# Shaping a nanobody against an acidic face of LolB

The nanobody covered a largely acidic surface of LolB, an outer-membrane lipoprotein from Nevskiaceae. An aspartate-rich strand ran through the site, offering backbone hydrogen bonds, with a loop leading into it and a helix alongside.

Target sequence: MKSRLIMTMAALTLLGGCAGMVRKNEPKTAEDHWDVRSEQLQKIDRFLMQARGSYGRLVPVKTDLRWQQNADGSFDLRVAGPFGIGATTITGTPDNVQVRSRGNTYQSNNPEQWIQDKMGWTLPLAGLRFWILGMPSPHSDADIDLDREGRVLTLEQDGWTLNYTEYQKAGSHQLPRKFDVSNSDVKLKIVVDSWNDLP

Starting nanobody: QVQLVESGGGLVQAGDSLRLSCAASGRYSIFSDMGWFRQAPGKERERVASIKFLLGTTDYADSVKGRFTISRDNAKRTLYLQMNTLKPEDTAVYYCAARRLKKPWYWGQGTQVTVSS

Computed backbone of the complex, before any changes:
């Protein structure tokens, strides 16, 4: 049972308690803070994220990242090396994307497998759409550890491990600034420079 | 690092209700799976009810469907089992349990529920 958002009537009070008798139902635990936070994060259906990252475990490759998420579920993700070299764009929905790379255009209804097969990248697109917001994907079970404010510190989902080391103010939200995404084969480290177009 | 402590057990008559509580302490962790199990003397421990955190899916043993309800209160870090219309067959030690994905269950110490006819 959640007790947040209970409005108390201003009422006549006796003996020094008038304003003090009005109680707010503030979150009391990290888990209760997460309940409030997760409801707000779920409402974020659009954004523009601009970030820098590195990809790989042995010889990390530095990249620039731009993620435009649209409210209708479509997205535009651009990944580029230094000075824009090797830019690849992925547009569409998680189940059907167009990939543009090195002057060629490809279509795929299995984009994660296509990208791994053709580019050698393991890129967990379906999960990332939510993980970049500091929340688990709603489509499967996850394990989460929280800080005292109910923000995700670690997340395990779909065979991936995420560590969130820094958060930043983004409009009315607190969204990740620094985090990594890894499995046994790969590690993706992300530093988010800006969040825009938030609802 | 998380400790689970059950309470709310006791002796009641058939038809009564009880609410079991399981308080969590330690790390601020959200487990993918939480539930209640029970073990009667001479029997194997059995699942009574479980709840998945993110999916919200609950699951109940056939013997308790419609009578028991599992729920959670994050403000109190507490898992509940509301047991209505108790029967002598419900007599058992009840255990709170939690686990991370693909890991063994972590157990509380148990609380005795005894239902007399």
């Amino acid at each position: 049972m959640k007790s947040r958002l209970i409005m108390t009537m201003a009422a006549l009070t006796l003996l020094g308690g008038c304003a003090g008798m009005v109680r707010k139902n503030e979150p009391k635990t990290a888990e209760d803070h997460w309940d409030v936070r997760s409801e707000q994060l779920q409402k974020i259906d659009r954004f523009l994220m601009q970030a820098r990252g590195s990809y790989g475990r042995l010889v990390p490759v530095k990249t620039d990242l731009r993620w435009q998420q649209n409210a209708d579920g479509s997205f535009d993700l651009r990944v580029a090396g230094p000075f824009g070299i090797g830019a690849t764009t992925i547009t569409g929905t998680p189940d059907n994307v167009q990939v543009r790379s090195r002057g060629n255009t490809y279509q795929s209804n299995n984009p994660e497998q296509w990208i791994q097969d053709k580019m050698g990248w393991t890129l967990p697109l379906a999960g990332l759409r939510f993980w970049i917001l500091g929340m688990p994907s709603p489509h499967s079970d996850a394990d989460i550890d929280l800080d005292r404010e109910g923000r995700v510190l670690t997340l395990e989902q779909d065979g991936w491990t995420l560590n969130y080391t820094e958060y930043q103010k983004a409009g009315s939200h607190q969204l990740p600034r620094k985090f990594d995404v890894s499995n046994s084969d790969v590690k993706l480290k992300i530093v988010v420079d800006s969040w825009n177009d938030l609802p | 690092q998380v400790q689970l402590v059950e309470s709310g057990g006791g002796l009641v008559q058939a038809g009564d209700s009880l609410r079991l509580s399981c308080a969590a302490s330690g790390r601020y962790s959200i487990f993918s799976d939480m539930g209640w199990f029970r073990q009667a003397p001479g029997k194997e421990r059995e699942r009574v009810a479980s709840i998945k955190f993110l999916l919200g899916t609950t699951d109940y043993a056939d013997s308790v469907k419609g009578r028991f309800t599992i729920s959670r209160d994050n403000a109190k870090r507490t898992l509940y089992l509301q047991m209505n219309t108790l029967k002598p067959e419900d007599t058992a030690v009840y255990y709170c349990a939690a686990r991370r994905l693909k890991k063994p269950w972590y157990w509380g110490q148990g609380t005795q529920v005894t239902v007399s006819s």

Every structure and outcome described here came from computational prediction, and none was confirmed by experiment.

At the start, CDR1 residues Y28 and I30 paired their backbones with target L146 and I144. Binder R27 and R100 formed salt bridges with target D145, and binder K52 with target D141, while framework N74 and R77 rested against the target helix. Each round mutated the baseline, meaning the best design up to that point.

## The binder loops along the acidic strand

Round 1 combined S29->P, F53->L and R100->Y, and was predicted to diminish binding sharply. The variant could not be placed reliably. Binder S29 had hydrogen-bonded to target D145, the salt-bridge partner of binder R100, whereas binder F53 only grazed target W34. Removing both a hydroxyl and a positive charge from one aspartate was a plausible cause, though no mutation was tested alone.

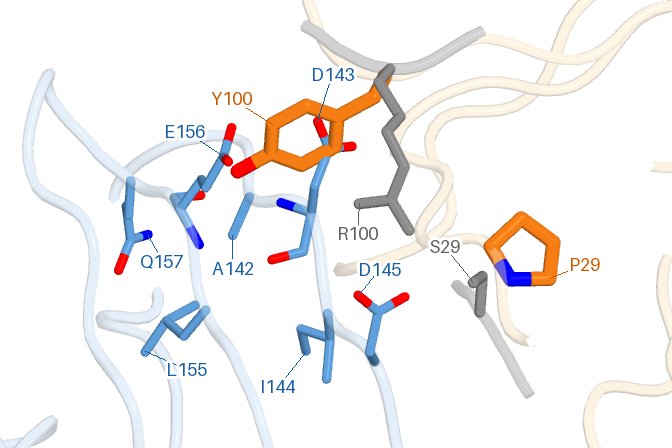
R100->Y and S29->P laid onto the baseline pose near target D143, D145 and E156, with old side chains gray, new ones orange and target residues blue. Dashes in these pictures mark polar contacts in a single prediction; the text counts only contacts that most of the models share.

In round 2, S29->T and F31->P left predicted affinity essentially unchanged. Threonine kept the hydrogen bond to target D145, and proline, like the phenylalanine before it, merely brushed target A142 and D143. The aromatic ring seemed dispensable, but the starting design remained the baseline.

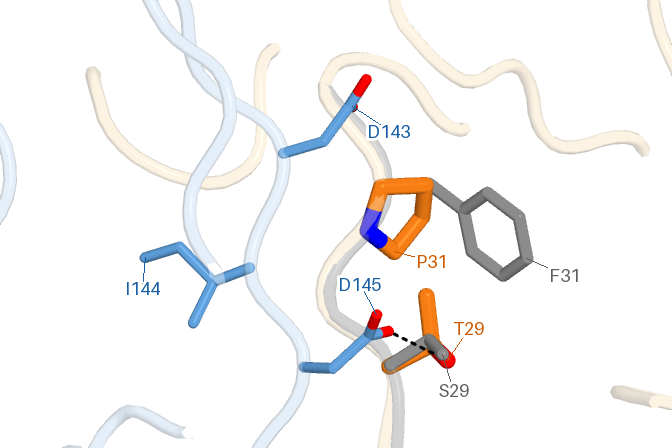
S29->T and F31->P beside target D143, I144 and D145.

Round 3 joined F31->P to K52->R and L55->R, a set expected to enhance affinity. Binder R52 preserved the salt bridge to target D141, while binder P31 and R55 stayed peripheral. In CDR1, Y28 and I30 gained packing against target E31, and binder S29 traded its hydrogen bond with target D145 for packing. Extra positive charge near an acidic loop may have helped, as may a stiffer CDR1. All three mutations were carried forward.

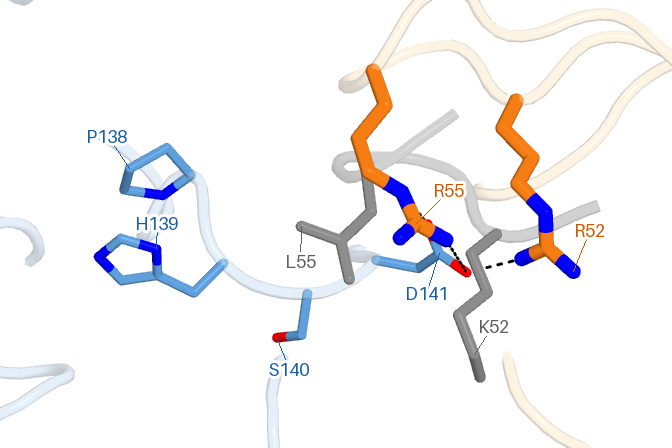
L55->R and K52->R by the target loop from P138 to D141.

A large loss of affinity was expected from round 4's R27->A, S29->W and L101->F. No dependable pose emerged. Alanine could not replace binder R27's salt bridge to target D145. The new rings may also have been too bulky, since binder S29 had lain against that aspartate and binder L101 against target D141, A142 and D143.

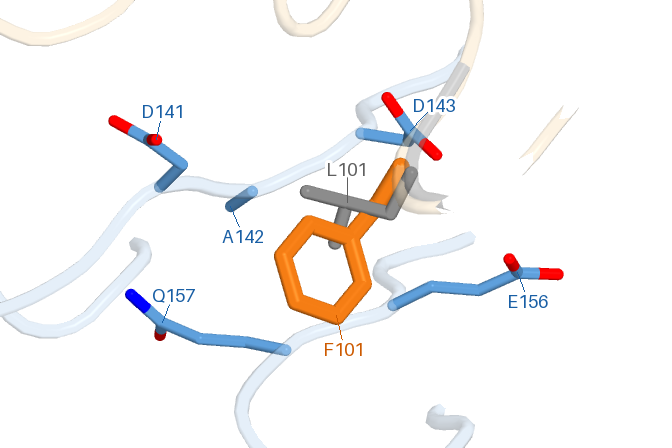
L101->F laid onto the baseline pose near target D141, A142, D143 and E156.

## Where the target loop enters the strand

Round 5 introduced S32->N, R99->K and L101->I, which together were predicted to boost binding. Binder N32 retained serine's backbone hydrogen bond to target D143, and also packed against target D141 and hydrogen-bonded to the backbone of target A142. Binder I101 reproduced leucine's contacts, and binder K99 remained marginal. The longer reach of the amide was therefore the likeliest explanation, and all three mutations entered the baseline.

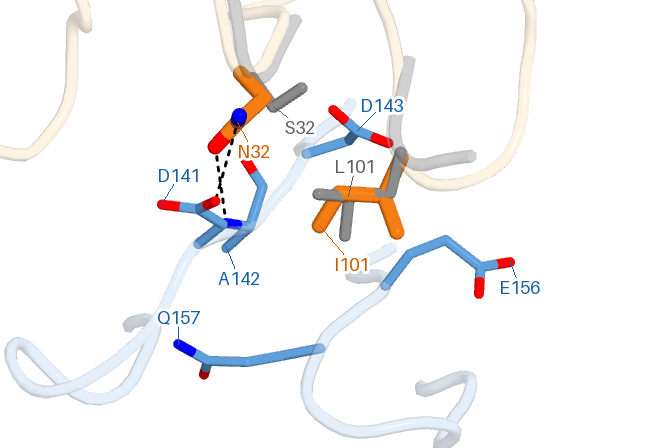
L101->I and S32->N around target D141, A142 and D143.

With P31->K and I101->Y, round 6 was expected to reduce affinity greatly, and it gave no trustworthy complex. Binder I101 had fitted against target D141 through D143, where tyrosine may have lacked room. Binder P31 hardly met the target, so any cost of lysine might have come through loop shape.

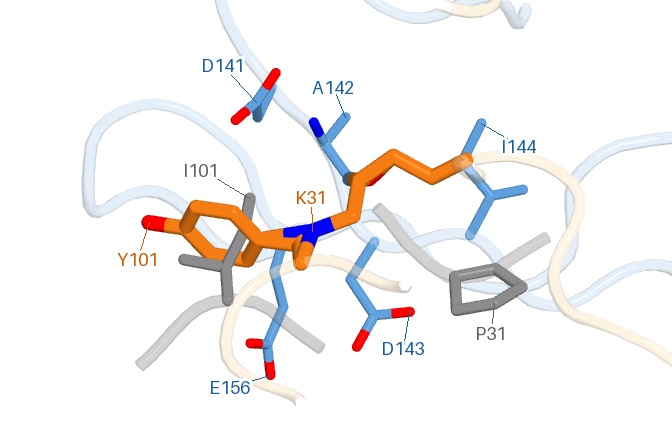
I101->Y and P31->K with target D141 through I144 and E156.

## CDR1 between helix and strand

Round 7 tried Y28->N, S29->T and N32->S, and was predicted to diminish binding. Binder N28 kept the backbone pairing with target L146 but lost tyrosine's packing against target E31 and R148. Binder T29 hydrogen-bonded to target D145. Serine at binder position 32 gave up the contacts with target D141 and A142, and binder D33 now lay close to target D141, a potentially repulsive pairing.

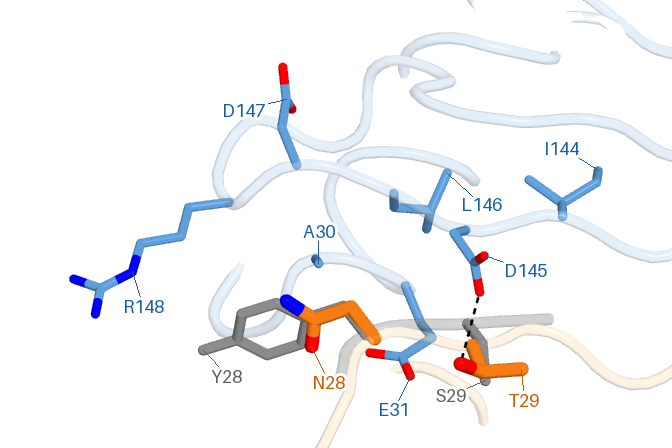
Y28->N and S29->T near target A30, E31, D145, L146 and R148.

For S29->F, P31->Y and N32->T in round 8, predicted binding fell steeply. There was no reliable pose to inspect. Phenylalanine may have crowded the space binder S29 occupied between target E31 and D145, and threonine probably could not reach the backbone of target A142 as asparagine had.

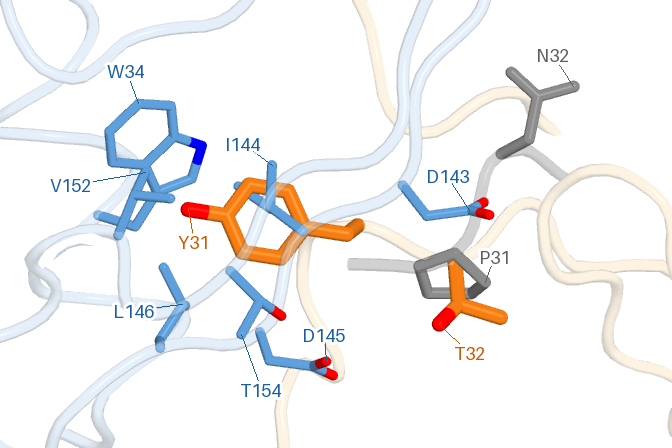
P31->Y and N32->T laid onto the baseline pose near target W34 and D143 through L146.

Round 9 brought Y28->F, S29->R and I101->V, and was expected to reduce affinity severely, leaving the binding mode unresolved. Two mutations were conservative, trimming a hydroxyl from the ring lying on target A30 and L146 and shortening the side chain on target A142. Arginine at binder position 29 was the more drastic change. Its charge suited target D145, but its size may not have.

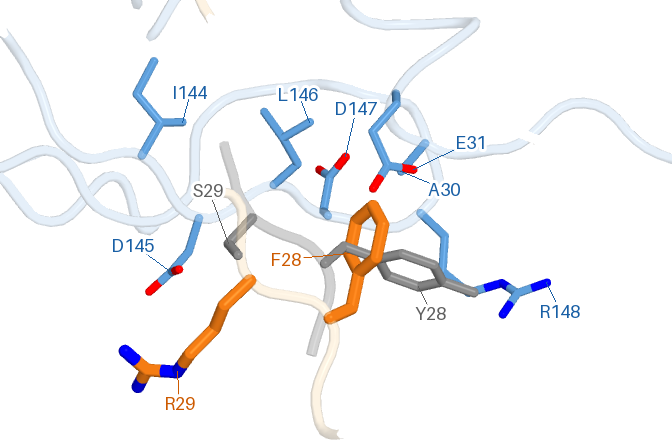
Y28->F and S29->R beside target E31, D145, L146 and R148.

The pair S29->T and N32->S, in round 10, was predicted to diminish binding. Binder T29 hydrogen-bonded to target D145 and the backbone of target I144, but binder S32 again lacked asparagine's extra contacts. Target D141 also lost packing from binder R52 and had binder D33 nearby. Because S29->T had appeared harmless in round 2, losing N32 was the probable cost, both here and in round 7.

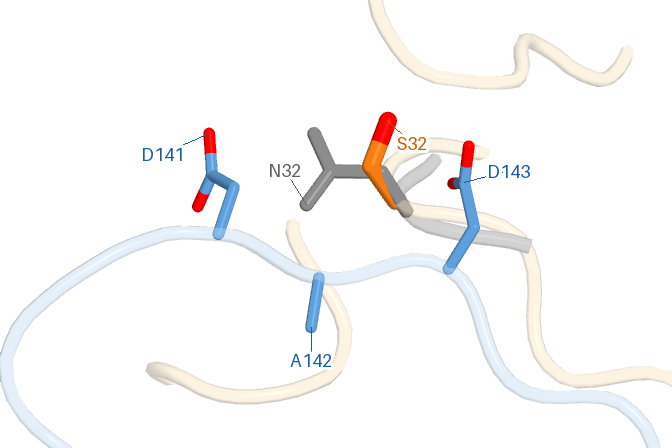
N32->S facing target D141, A142 and D143.

Round 11 made S29->G, N32->F and I101->L, and expected affinity dropped far below the baseline. No convincing complex was obtained. Leucine had already served at binder position 101, which directed suspicion to the other two. Phenylalanine could not supply the amide's hydrogen bond to target A142, and glycine may have loosened CDR1 beside target D145. The round 5 design remained the baseline.

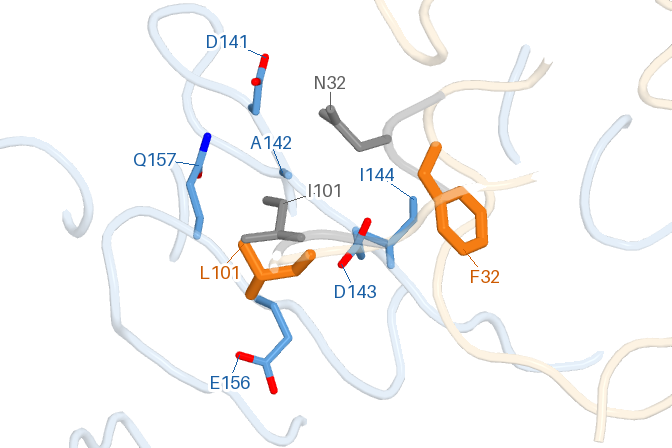
I101->L and N32->F laid onto the baseline pose near target D141, A142, D143 and E156.

## Loop packing across the target strand

In round 12, Y28->N and F53->P were predicted to boost binding greatly. Binder N28 kept its packing against target A30 and L146 and its backbone pairing with the latter, while relinquishing target E31 and R148. Neither residue at binder position 53 made steady contact. However, neighbouring L54 gained packing against target D143 and I144, and binder R27 against target D145, although binder R55 lost a hydrogen bond to the backbone of target H139.

Proline may have reshaped CDR2 to seat L54 on the strand. Y28->N had shown no evident benefit in round 7, but the two contributions were not separated here. Both were carried forward.

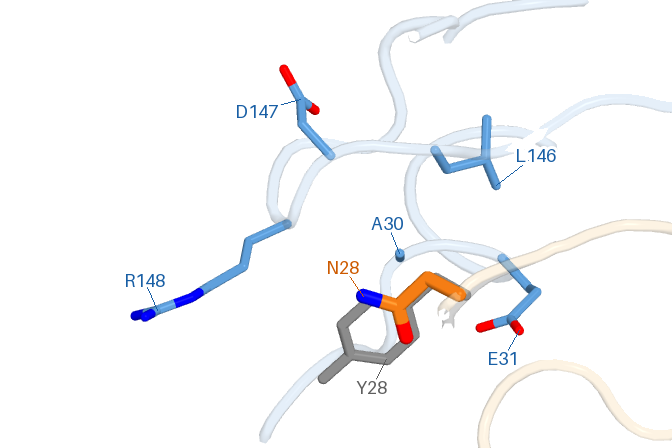
Y28->N among target A30, E31, L146 and R148.

Round 13's P31->K, L54->M and R100->S were expected to reduce affinity markedly. The variant found no credible pose. Serine could not maintain binder R100's salt bridges to target D143 and D145, and flexible methionine may have fitted target A142 through I144 less well than leucine. As in round 6, replacing the CDR1 proline could also have contributed.

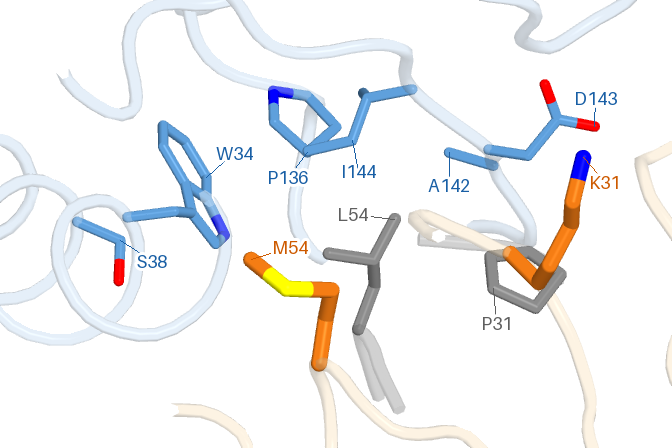
L54->M and P31->K laid onto the baseline pose near target W34, P136 and A142 through I144.

Much weaker binding was predicted for round 14, which combined S29->T, P31->N and I101->A. Its placement was too uncertain to reveal new contacts. Alanine would probably have shed much of binder I101's packing against target A142 and E156, while asparagine removed proline's backbone restraint. Threonine beside target D145 had been tolerated in round 2 and seemed a less likely cause.

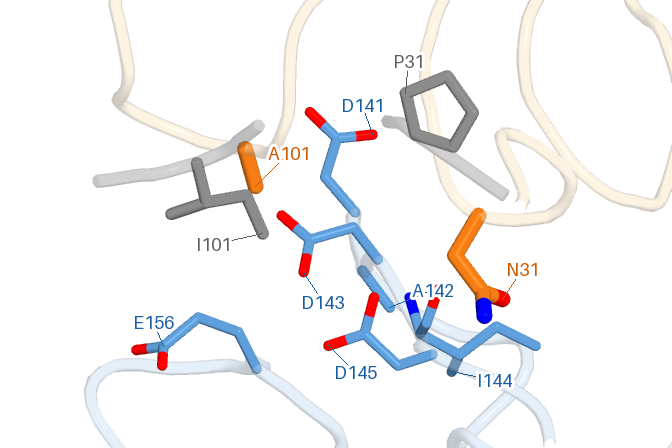
I101->A and P31->N laid onto the baseline pose by target D141 through D145 and E156.

Round 15 tested I30->L, N32->S and L54->A, and was predicted to diminish binding substantially. Binder L30 kept the backbone pairing with target I144 but exchanged packing against target L146 for E31. Binder S32 hydrogen-bonded to target A142 and D143 yet no longer packed against D141, which also lost its salt bridge from binder R55. Binder A54 reached only target A142. Thinner packing along the strand apparently outweighed the new hydrogen bonds.

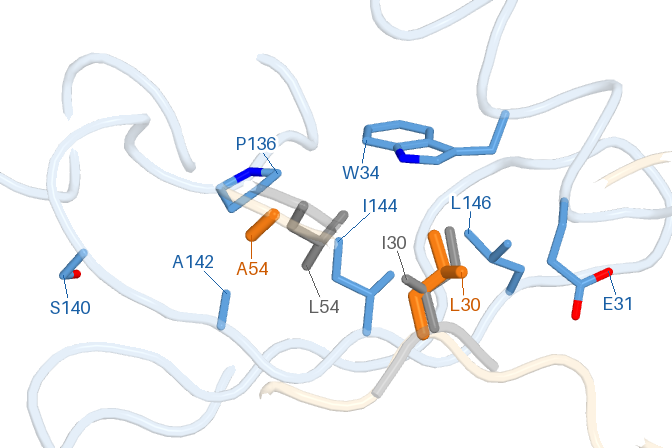
I30->L and L54->A with target E31, W34, A142, I144 and L146.

## The whole interface

The best design was that of round 12, predicted to bind far better than the start, with a confidently modelled interface. It carried Y28->N, F31->P, S32->N, K52->R, F53->P, L55->R, R99->K and L101->I.

Final nanobody: QVQLVESGGGLVQAGDSLRLSCAASGRNSIPNDMGWFRQAPGKERERVASIRPLRGTTDYADSVKGRFTISRDNAKRTLYLQMNTLKPEDTAVYYCAAKRIKKPWYWGQGTQVTVSS

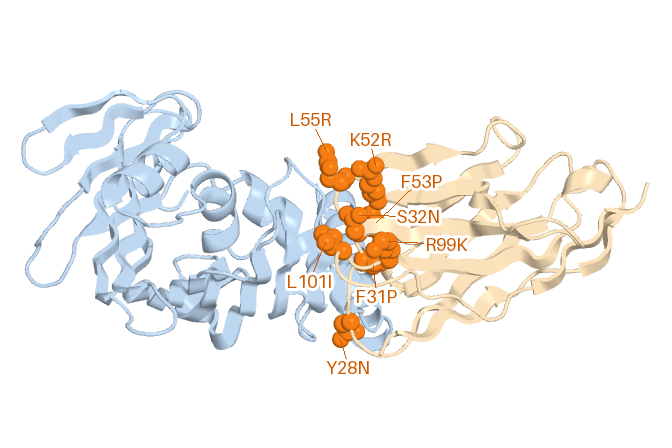
The final complex, with the target pale blue, the binder pale orange and side chains that differ from the start as orange spheres.

The predictions favored a binder that paired its backbone with the target strand and met the surrounding acids with positive charge. Binder positions 28 and 30 supplied the pairing, with no ring required at 28 and an isoleucine at 30 lying against target W34, I144 and L146. Binder R27 and R100 met target D145, binder R52 and R55 met target D141, and binder K102 met target E156. Framework N74 and R77 held the target helix.

Between those charges, the preferred binder residues were a small serine at 29, a hydrogen-bonding asparagine at 32, and branched aliphatics at 54 and 101, namely leucine and isoleucine. Prolines at 31 and 53 probably acted through loop shape. The predictions disfavored designs with bulky residues at binder position 29, aromatic or shortened side chains at 101, replacements for P31, N32 or L54, or loss of R27 or R100, though each of these warnings came from mutations made in combination.